The target is a DNA-binding transcriptional regulator of the MarR family, from Actinomycetes.

Target sequence: MSRPEHPRHLLDREIHSPVRLSIMALLVTAEQVEFRRVRDTVEVSDSALSKHISTLESVGYVEVRKGNVDGRPRTWLSATPLGRSAYESHLAALDAIIGRP

Starting binder, a minibinder of 84 residues: SKKMSAEEALRSFERLQRRILRFLFEENGLLSEEEREELIDEIIKEAIGKGRKIIERIEDNDEVLYYVMYVGFASFQRIIAKAR

Structure prediction before any mutation:
């Protein structure tokens, strides 16, 4: 750990948000989760969640899959391998900054 | 009837964090419901305690919420790693 930079410089800005951290935690833990279930779990509006998902999708952390169930559109979310790795690295960086209990 | 304090905001975030932790433990499926609730209570108490120390120095509620959320998720990760 003799790197010249402080560990907090390793923090992923796309995950450094209470809502986006929570989204990544859900998607890394489950294989995939329906948009509505993520929305309800983190308690945000449709539009707010859509914006957060767009951000995470744009950096390659989340994959969006559209489907149809009984004629109704449904959207499924999952963490990509890159997103899982980024989330795990982010938590490790925070552990180094805040301390290990 | 009153403006929400940092302490009231932290309690509101406690409810949200507990909701998320229940989801995470249920998806993992390793522990009984009683064991899950006991661990969630411990995680929340630790996170709130640490969050209160940050409130005294920082007035940004988003930063306090982020810290509390981080503590909870890190603790969950450690618990699941030990259970496997």

Every structure and every effect on binding described here was computed, by scoring interfaces in a structure prediction model, and none was measured.

The first mutant carried p.Tyr66Asp + p.Phe73Tyr + p.Phe76Asp, all on the binder's third helix. Once these changes were made, the binder was predicted to grip the target far more loosely than the starting design did, so the start remained the running best. Tyr66 had packed against the target's His16, Ser17, Pro18, Leu21 and Leu94 and hydrogen-bonded to its His90. Phe73 had sat against the target's Leu21, Ser22 and Ala25, and Phe76 against its Thr29. The mutant could not be placed reliably on the target, so its new contacts are unknown. A likely reason is that two aspartates brought negative charge to positions that had been filled by aromatic rings, but the three changes were not separated.

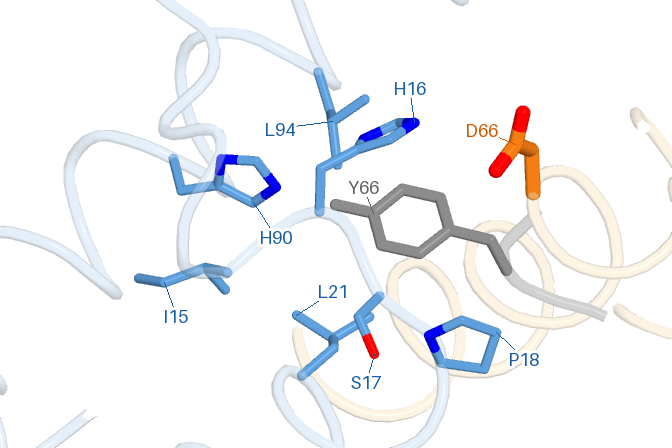
Binder change p.Tyr66Asp, laid onto the earlier design's pose, with the old side chain in gray, the new one in orange and target residues including His16, Pro18, Leu21, His90 and Leu94 in blue. Here and below, any dashes link polar atoms that lie close in one sampled model; some don't hold up in repeat predictions, and the text doesn't count them.

The next mutant, p.Asp62Thr + p.Glu63Asp + p.Tyr66Trp, again altered helix 3 of the binder. Its affinity for the target was predicted to have decreased greatly, and the start was kept. Asp62 and Glu63 had made only slight contact with the target's Pro18 and His16, whereas Tyr66 was a major contact residue. Tryptophan is aromatic like tyrosine but larger, and it may have been too bulky for this site. That is tentative, because the model again gave no dependable pose and three changes were made together.

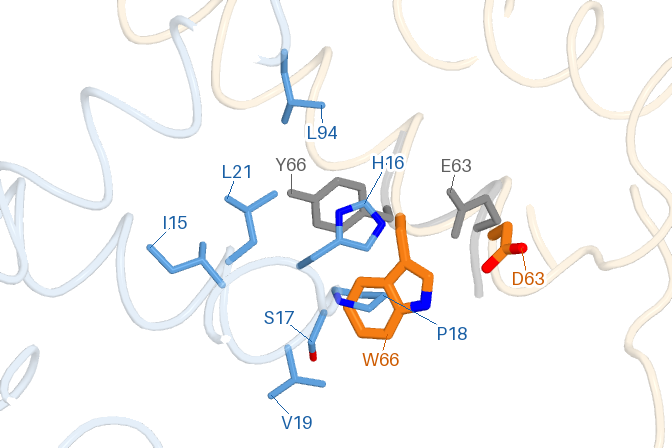
Binder changes p.Tyr66Trp and p.Glu63Asp, laid onto the earlier design's pose, near the target's His16, Pro18, Leu21 and Leu94.

Then came p.Lys50Arg + p.Tyr66Ile + p.Tyr70Phe, the first change on helix 2 and the others on helix 3. The thing to know about this trio is that it was predicted to strengthen the interaction with the target, and it became the running best. Ile66 lost the hydrogen bond to the target's His90 but still packed on His16, Ser17, Pro18 and Leu94. Phe70 gave up hydrogen bonds to the target's Asp95, kept its packing on Leu91, Leu94 and Asp95, and added Ile98. Residue 50 had no firm contact before or after. The result suggests that nonpolar packing at 66 and 70 can make up for lost hydrogen bonds, though the share of each change is unknown.

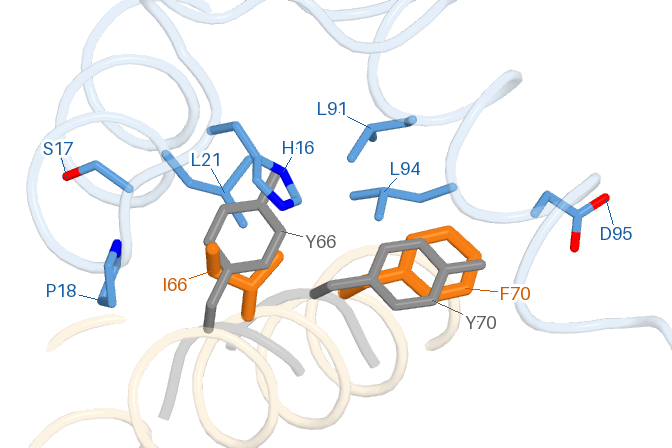
Binder changes p.Tyr66Ile and p.Tyr70Phe, with the target's His16, Pro18, Leu21, Leu91, Leu94 and Asp95.

Position 66 was then tested alone, with p.Ile66Ser. With this change, the running best was predicted to be by far the better binder of the target, and it was retained. Ile66 had packed on the target's His16, Ser17, Pro18 and Leu94; Ser66 only grazed those residues and Leu21. Serine is small and polar, so it probably could not replace the nonpolar surface that isoleucine supplied. Because nothing else was altered, the loss belongs to this one substitution.

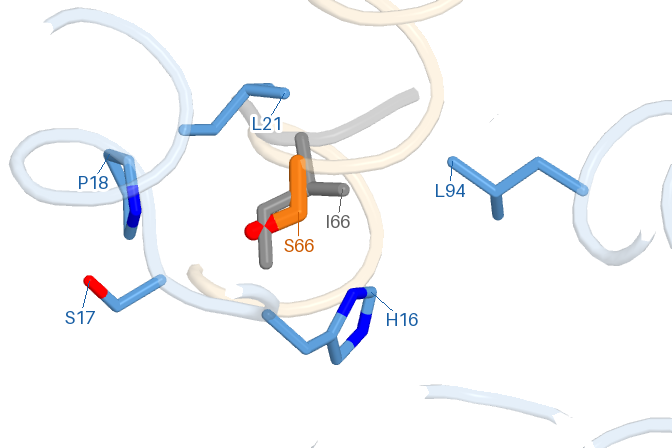
Binder change p.Ile66Ser, beside the target's His16, Ser17, Pro18, Leu21 and Leu94.

The following mutant combined p.Ile20Val on helix 1 with p.Tyr67Trp + p.Phe70Tyr on helix 3. The predicted call was strongly reduced binding, and the running best stood. Val20 packed on the target's Leu26, Trp67 reached Leu94 and Ile97 as well as Ile98, and Tyr70 regained a hydrogen bond to Asp95. Elsewhere, the binder's Asp62 lost its packing on the target's Pro18, and Phe76 lost Thr29. Most of the local contacts were as good or better, so they do not explain the large drop, and none of the three changes can be singled out.

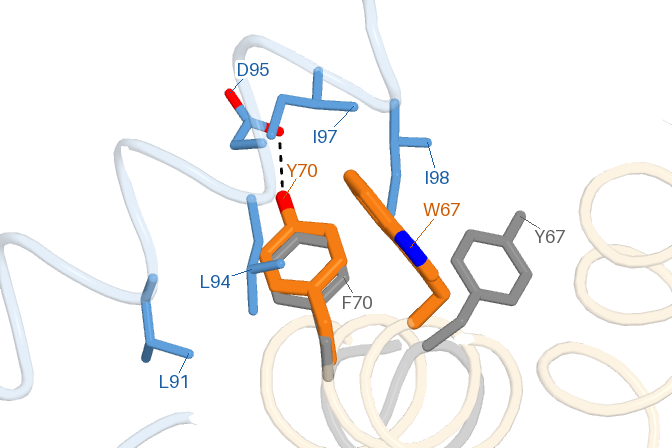
Binder changes p.Phe70Tyr and p.Tyr67Trp, with the target's Leu91, Leu94, Asp95, Ile97 and Ile98.

Once p.Val71Leu was made on helix 3, the binder was predicted to grip the target about as tightly as the running best did, and it was not carried forward. Val71 had no steady contact with the target. The longer Leu71 packed on the target's Ile98, and the neighboring Tyr67 also gained Leu94 and Ile97, while Asp62 lost Pro18. The new nonpolar contacts may have been offset by that loss.

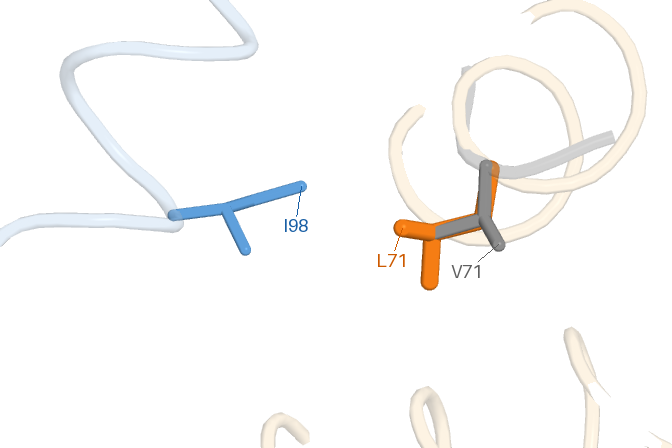
Binder change p.Val71Leu, near the target's Ile98.

A paired mutant, p.Leu24Met + p.Phe73Ile, altered helices 1 and 3. Its affinity for the target was predicted to have increased, and it became the running best. Met24 kept its packing on the target's Thr29 but lost Leu26. Ile73 only brushed the target's Leu21, Ala25, Tyr87 and Leu91, where Phe73 had packed firmly on Leu21, Ser22 and Ala25. The binder's Ile20 gained Ser22, and its Phe76 lost Thr29. On balance the contacts grew thinner, so they do not account for the gain, which cannot be assigned to either change.

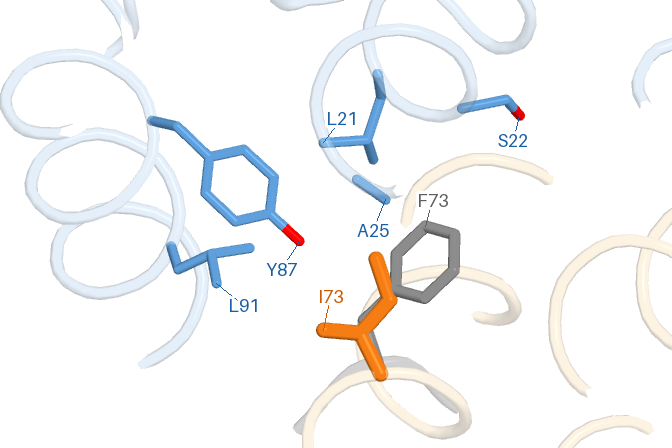
Binder change p.Phe73Ile, with the target's Leu21, Ser22, Ala25, Tyr87 and Leu91.

The thing to know about p.Glu26Lys, on helix 1, is that it was predicted to leave the interaction with the target alone; the running best did not change. Glu26 had formed a salt bridge with the target's Arg37. Lys26 has the same charge as that arginine and formed no steady contact. The binder's Glu27, which also faces Arg37, may have cushioned the loss.

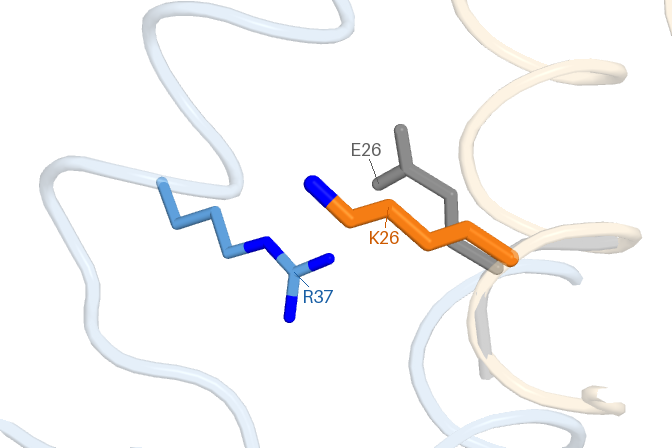
Binder change p.Glu26Lys, opposite the target's Arg37.

In the mutant p.Arg15Lys + p.Asp62Glu, one change lay on helix 1 and the other on helix 3. The running best was predicted to be matched as a binder of the target, not surpassed, and it was kept. Arg15 had paired with the target's Glu43, a contact that Lys15 did not hold steadily. Glu62 packed on the target's Pro18 just as Asp62 had. Both changes preserved charge, which may be why so little happened.

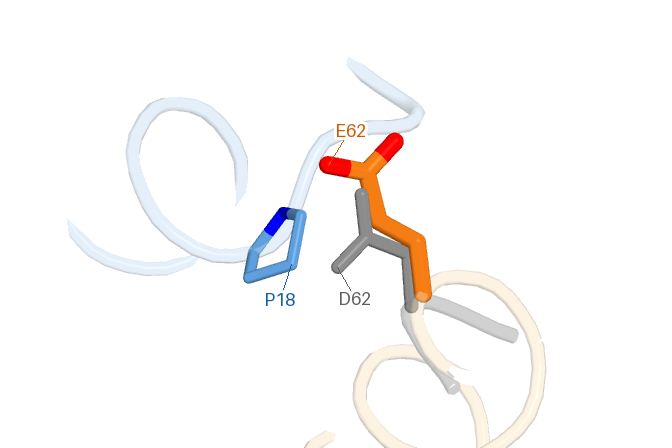
Binder change p.Asp62Glu, beside the target's Pro18.

For p.Asp62Asn, the predicted call was no real effect on binding, and the running best was retained. Asn62 touched the target's Pro18 only lightly, where Asp62 had packed on it. Proline offers no charge for an aspartate to pair with, so losing the negative charge here probably mattered little.

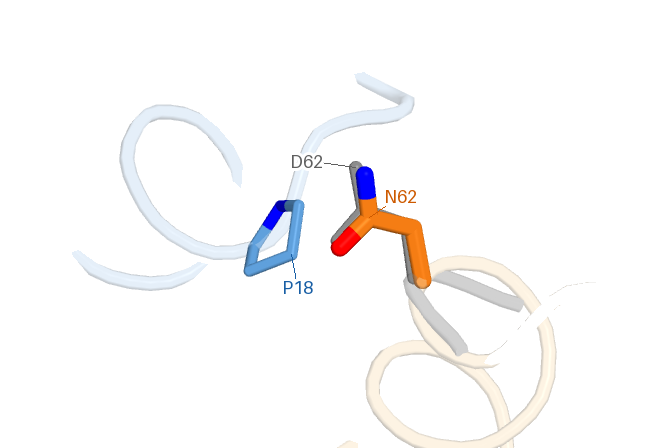
Binder change p.Asp62Asn, beside the target's Pro18.

Once p.Arg19Lys + p.Met69Tyr was made, on helices 1 and 3, the binder was predicted to grip the target far more loosely than the running best did, and it was set aside. Lys19 kept the salt bridge with the target's Glu43 and the hydrogen bond to the backbone of Asp40, losing only its packing on Thr41. Tyr69 still packed on the target's Leu21 and Ser22 but not on Pro18, which Met69 had also covered. Since Lys19 kept its charge and most of its contacts, the bulkier, more rigid tyrosine is the likelier culprit, though the pair was not split.

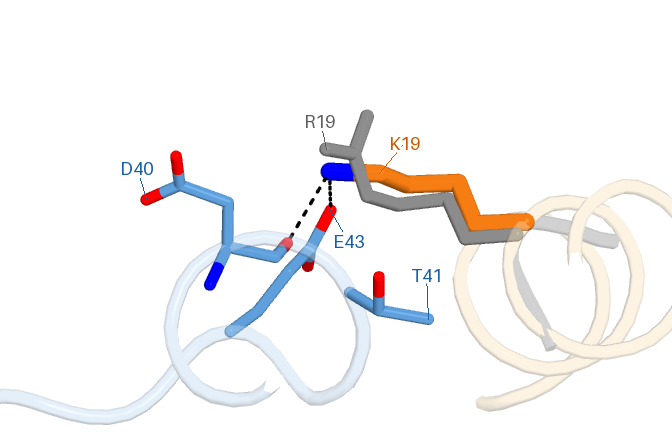
Binder change p.Arg19Lys, with the target's Asp40, Thr41 and Glu43.

With p.Gly49Arg, on helix 2, the mutant's affinity for the target was predicted to be maintained, and the running best stayed in place. Neither Gly49 nor Arg49 made steady contact with the target. The binder's Arg50 picked up a hydrogen bond to the backbone of the target's Ile98, with no predicted benefit. A side chain that does not reach the target would be expected to have little effect.

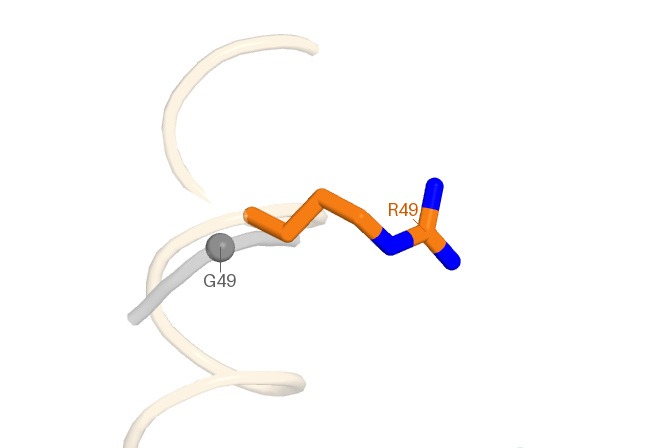
Binder change p.Gly49Arg, with no target residue close enough to be drawn.

The thing to know about p.Met69Gln, on helix 3, is that it too was predicted to leave the interaction with the target alone, so Met69 was kept. Gln69 lost the packing on the target's Ser22 but hydrogen-bonded to it and to the backbone of Pro18, while still packing on Pro18 and Leu21. New polar contacts probably balanced the lost nonpolar surface.

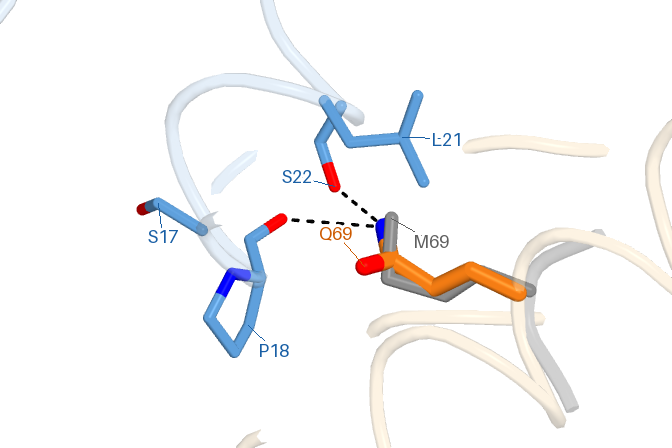
Binder change p.Met69Gln, near the target's Ser17, Pro18, Leu21 and Ser22.

With p.Leu65Tyr, also on helix 3, the running best was predicted to be equaled as a binder of the target, and it was not replaced. Leu65 had only skimmed the target's Pro18; Tyr65 packed on it and hydrogen-bonded to Ser22. At the same time, the binder's Met69 lost its own packing on Pro18, which may have canceled the gain.

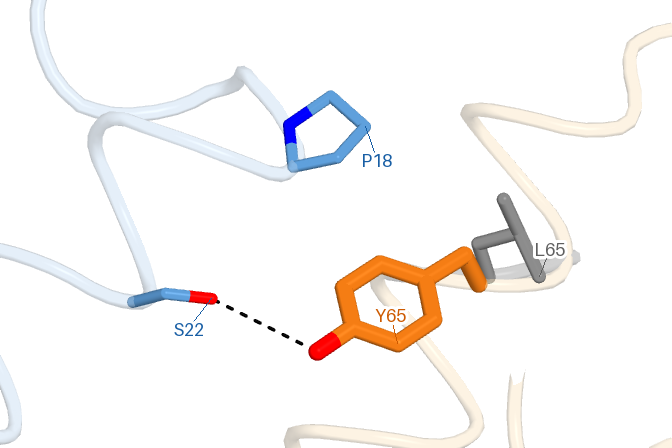
Binder change p.Leu65Tyr, with the target's Pro18 and Ser22.

For p.Arg19Leu + p.Glu26Ala, both on helix 1, the predicted call was binding much as before, and the running best was kept. Leu19 still packed on the target's Thr41 and Glu43 but lost the salt bridge with Glu43 and the hydrogen bond to Asp40. Ala26 lost the salt bridge with Arg37. One positive and one negative side chain disappeared together, so the binder's net charge was unchanged, and neither salt bridge appeared essential in this setting.

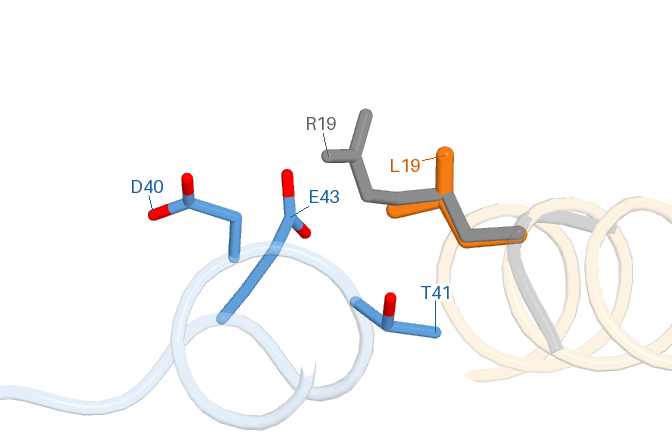
Binder change p.Arg19Leu, with the target's Asp40, Thr41 and Glu43.

Once p.Arg15Lys + p.Ile20Val + p.Tyr67Trp was made, the binder was predicted to grip the target more loosely than the running best did, and it was dropped. Lys15 kept the salt bridge with the target's Glu43. Val20 held Leu26 but lost Ser22, and Trp67 again added Leu94 and Ile97 to Ile98. Lys15 had already appeared in a neutral mutant, so suspicion falls on Val20 and Trp67, which had also occurred together in an earlier weakened mutant. Valine's smaller nonpolar surface may have contributed.

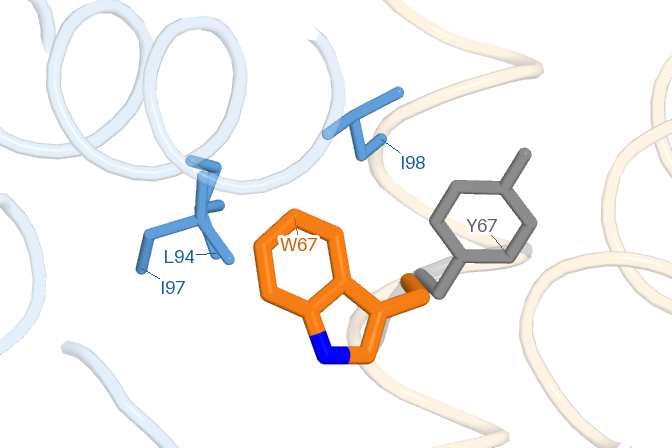
Binder change p.Tyr67Trp, with the target's Leu94, Ile97 and Ile98.

The affinity of the p.Leu65Gln mutant, changed on helix 3, was predicted to have increased, and it became the running best. Gln65 packed on the target's Pro18, which Leu65 had barely met, while the binder's Glu63 lost its packing on His16. Tyr65 had made the same proline contact without a gain, so that contact alone does not explain the result.

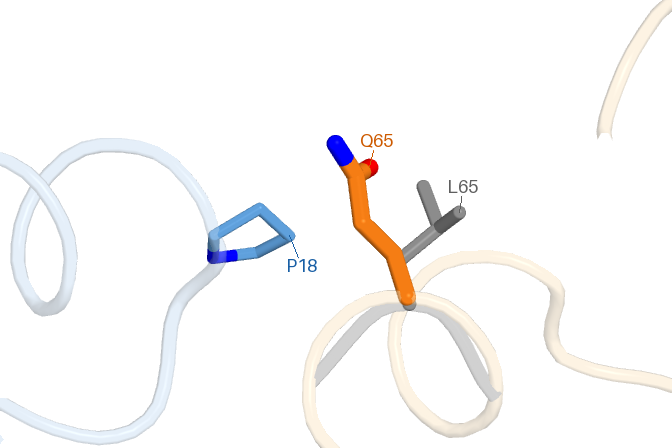
Binder change p.Leu65Gln, beside the target's Pro18.

The thing to know about p.Glu14Ala + p.Arg15Lys + p.Met69Ile, spanning helices 1 and 3, is that it was predicted to make no appreciable difference to the interaction with the target; the running best remained. Residue 14 touched nothing on the target in either form, and Lys15 kept its salt bridge with Glu43. Ile69 packed on the target's Pro18 and Leu21 but lost Ser22, while the binder's Ile73 gained Ala25. Isoleucine is nonpolar like methionine, which may be why it was tolerated.

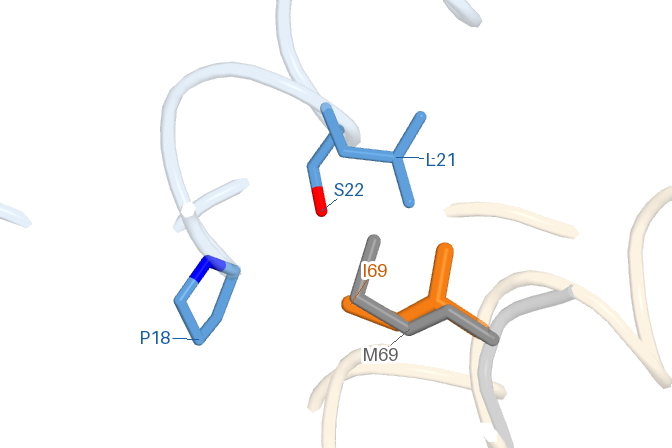
Binder change p.Met69Ile, with the target's Pro18, Leu21 and Ser22.

With p.Gln77Arg, near the end of helix 3, the running best was predicted to be matched as a binder of the target, and it was kept. Gln77 had lightly touched the target's Leu91; Arg77 packed on it and formed a salt bridge with Glu88. The opposite charges suited each other, yet no net gain was predicted, and the contacts do not show why.

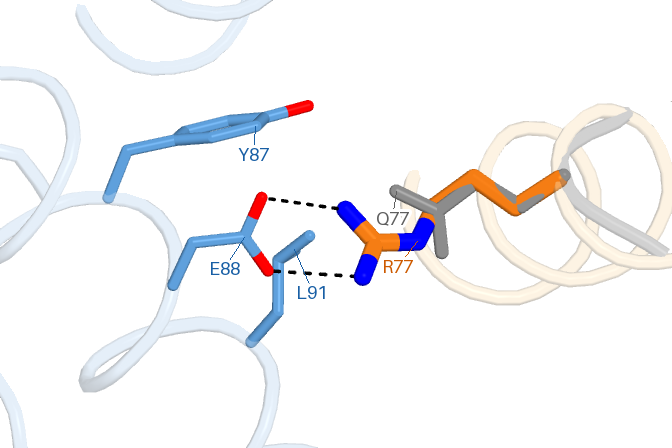
Binder change p.Gln77Arg, near the target's Tyr87, Glu88 and Leu91.

The overall best was therefore the p.Leu65Gln mutant, which also carried p.Leu24Met, p.Lys50Arg, p.Tyr66Ile, p.Tyr70Phe and p.Phe73Ile. It was predicted to bind far better than the start.

Final binder: SKKMSAEEALRSFERLQRRILRFMFEENGLLSEEEREELIDEIIKEAIGRGRKIIERIEDNDEVQIYVMFVGIASFQRIIAKAR

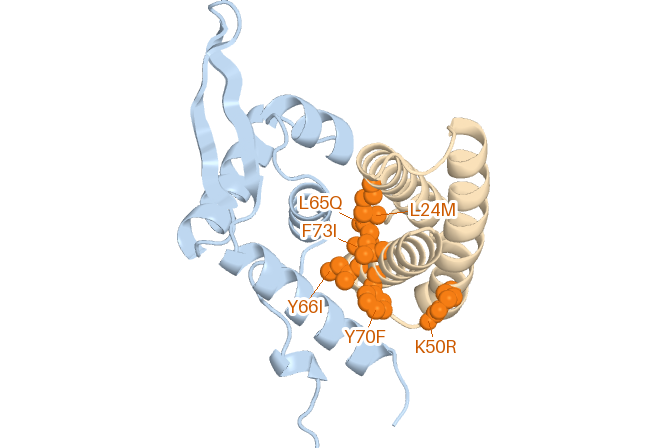
The whole final complex, with the target in pale blue, the binder in pale orange and the side chains that differ from the start as orange spheres.

What the predictions favor for this target is a binder with a nonpolar core along helix 3. Position 66 matters most clearly: it needs a medium-sized nonpolar side chain such as isoleucine against the target's His16, Ser17, Pro18 and Leu94. Serine was costly there on its own, and aspartate and tryptophan appeared only in mutants that fared badly. Phenylalanine suited position 70, against Leu91, Leu94 and Ile98, and isoleucine suited 73, though both arrived in combinations. At 69, methionine, glutamine and isoleucine were all acceptable, while tyrosine is best avoided, with some doubt. Glutamine was the best choice tried at 65. On helix 1, methionine at 24 came with a gain, and isoleucine at 20 together with tyrosine at 67 looks safer than valine with tryptophan.

Around this core, the binder's Arg15 and Arg19 face the target's Glu43, and Glu26 and Glu27 face its Arg37. Matching charges there is sensible, but the predictions tolerated the loss of several of these salt bridges, so they look secondary to the packing. Added contacts at the edges, as at 71 and 77, brought no predicted gain, which is a reminder that more contacts do not by themselves make a better binder.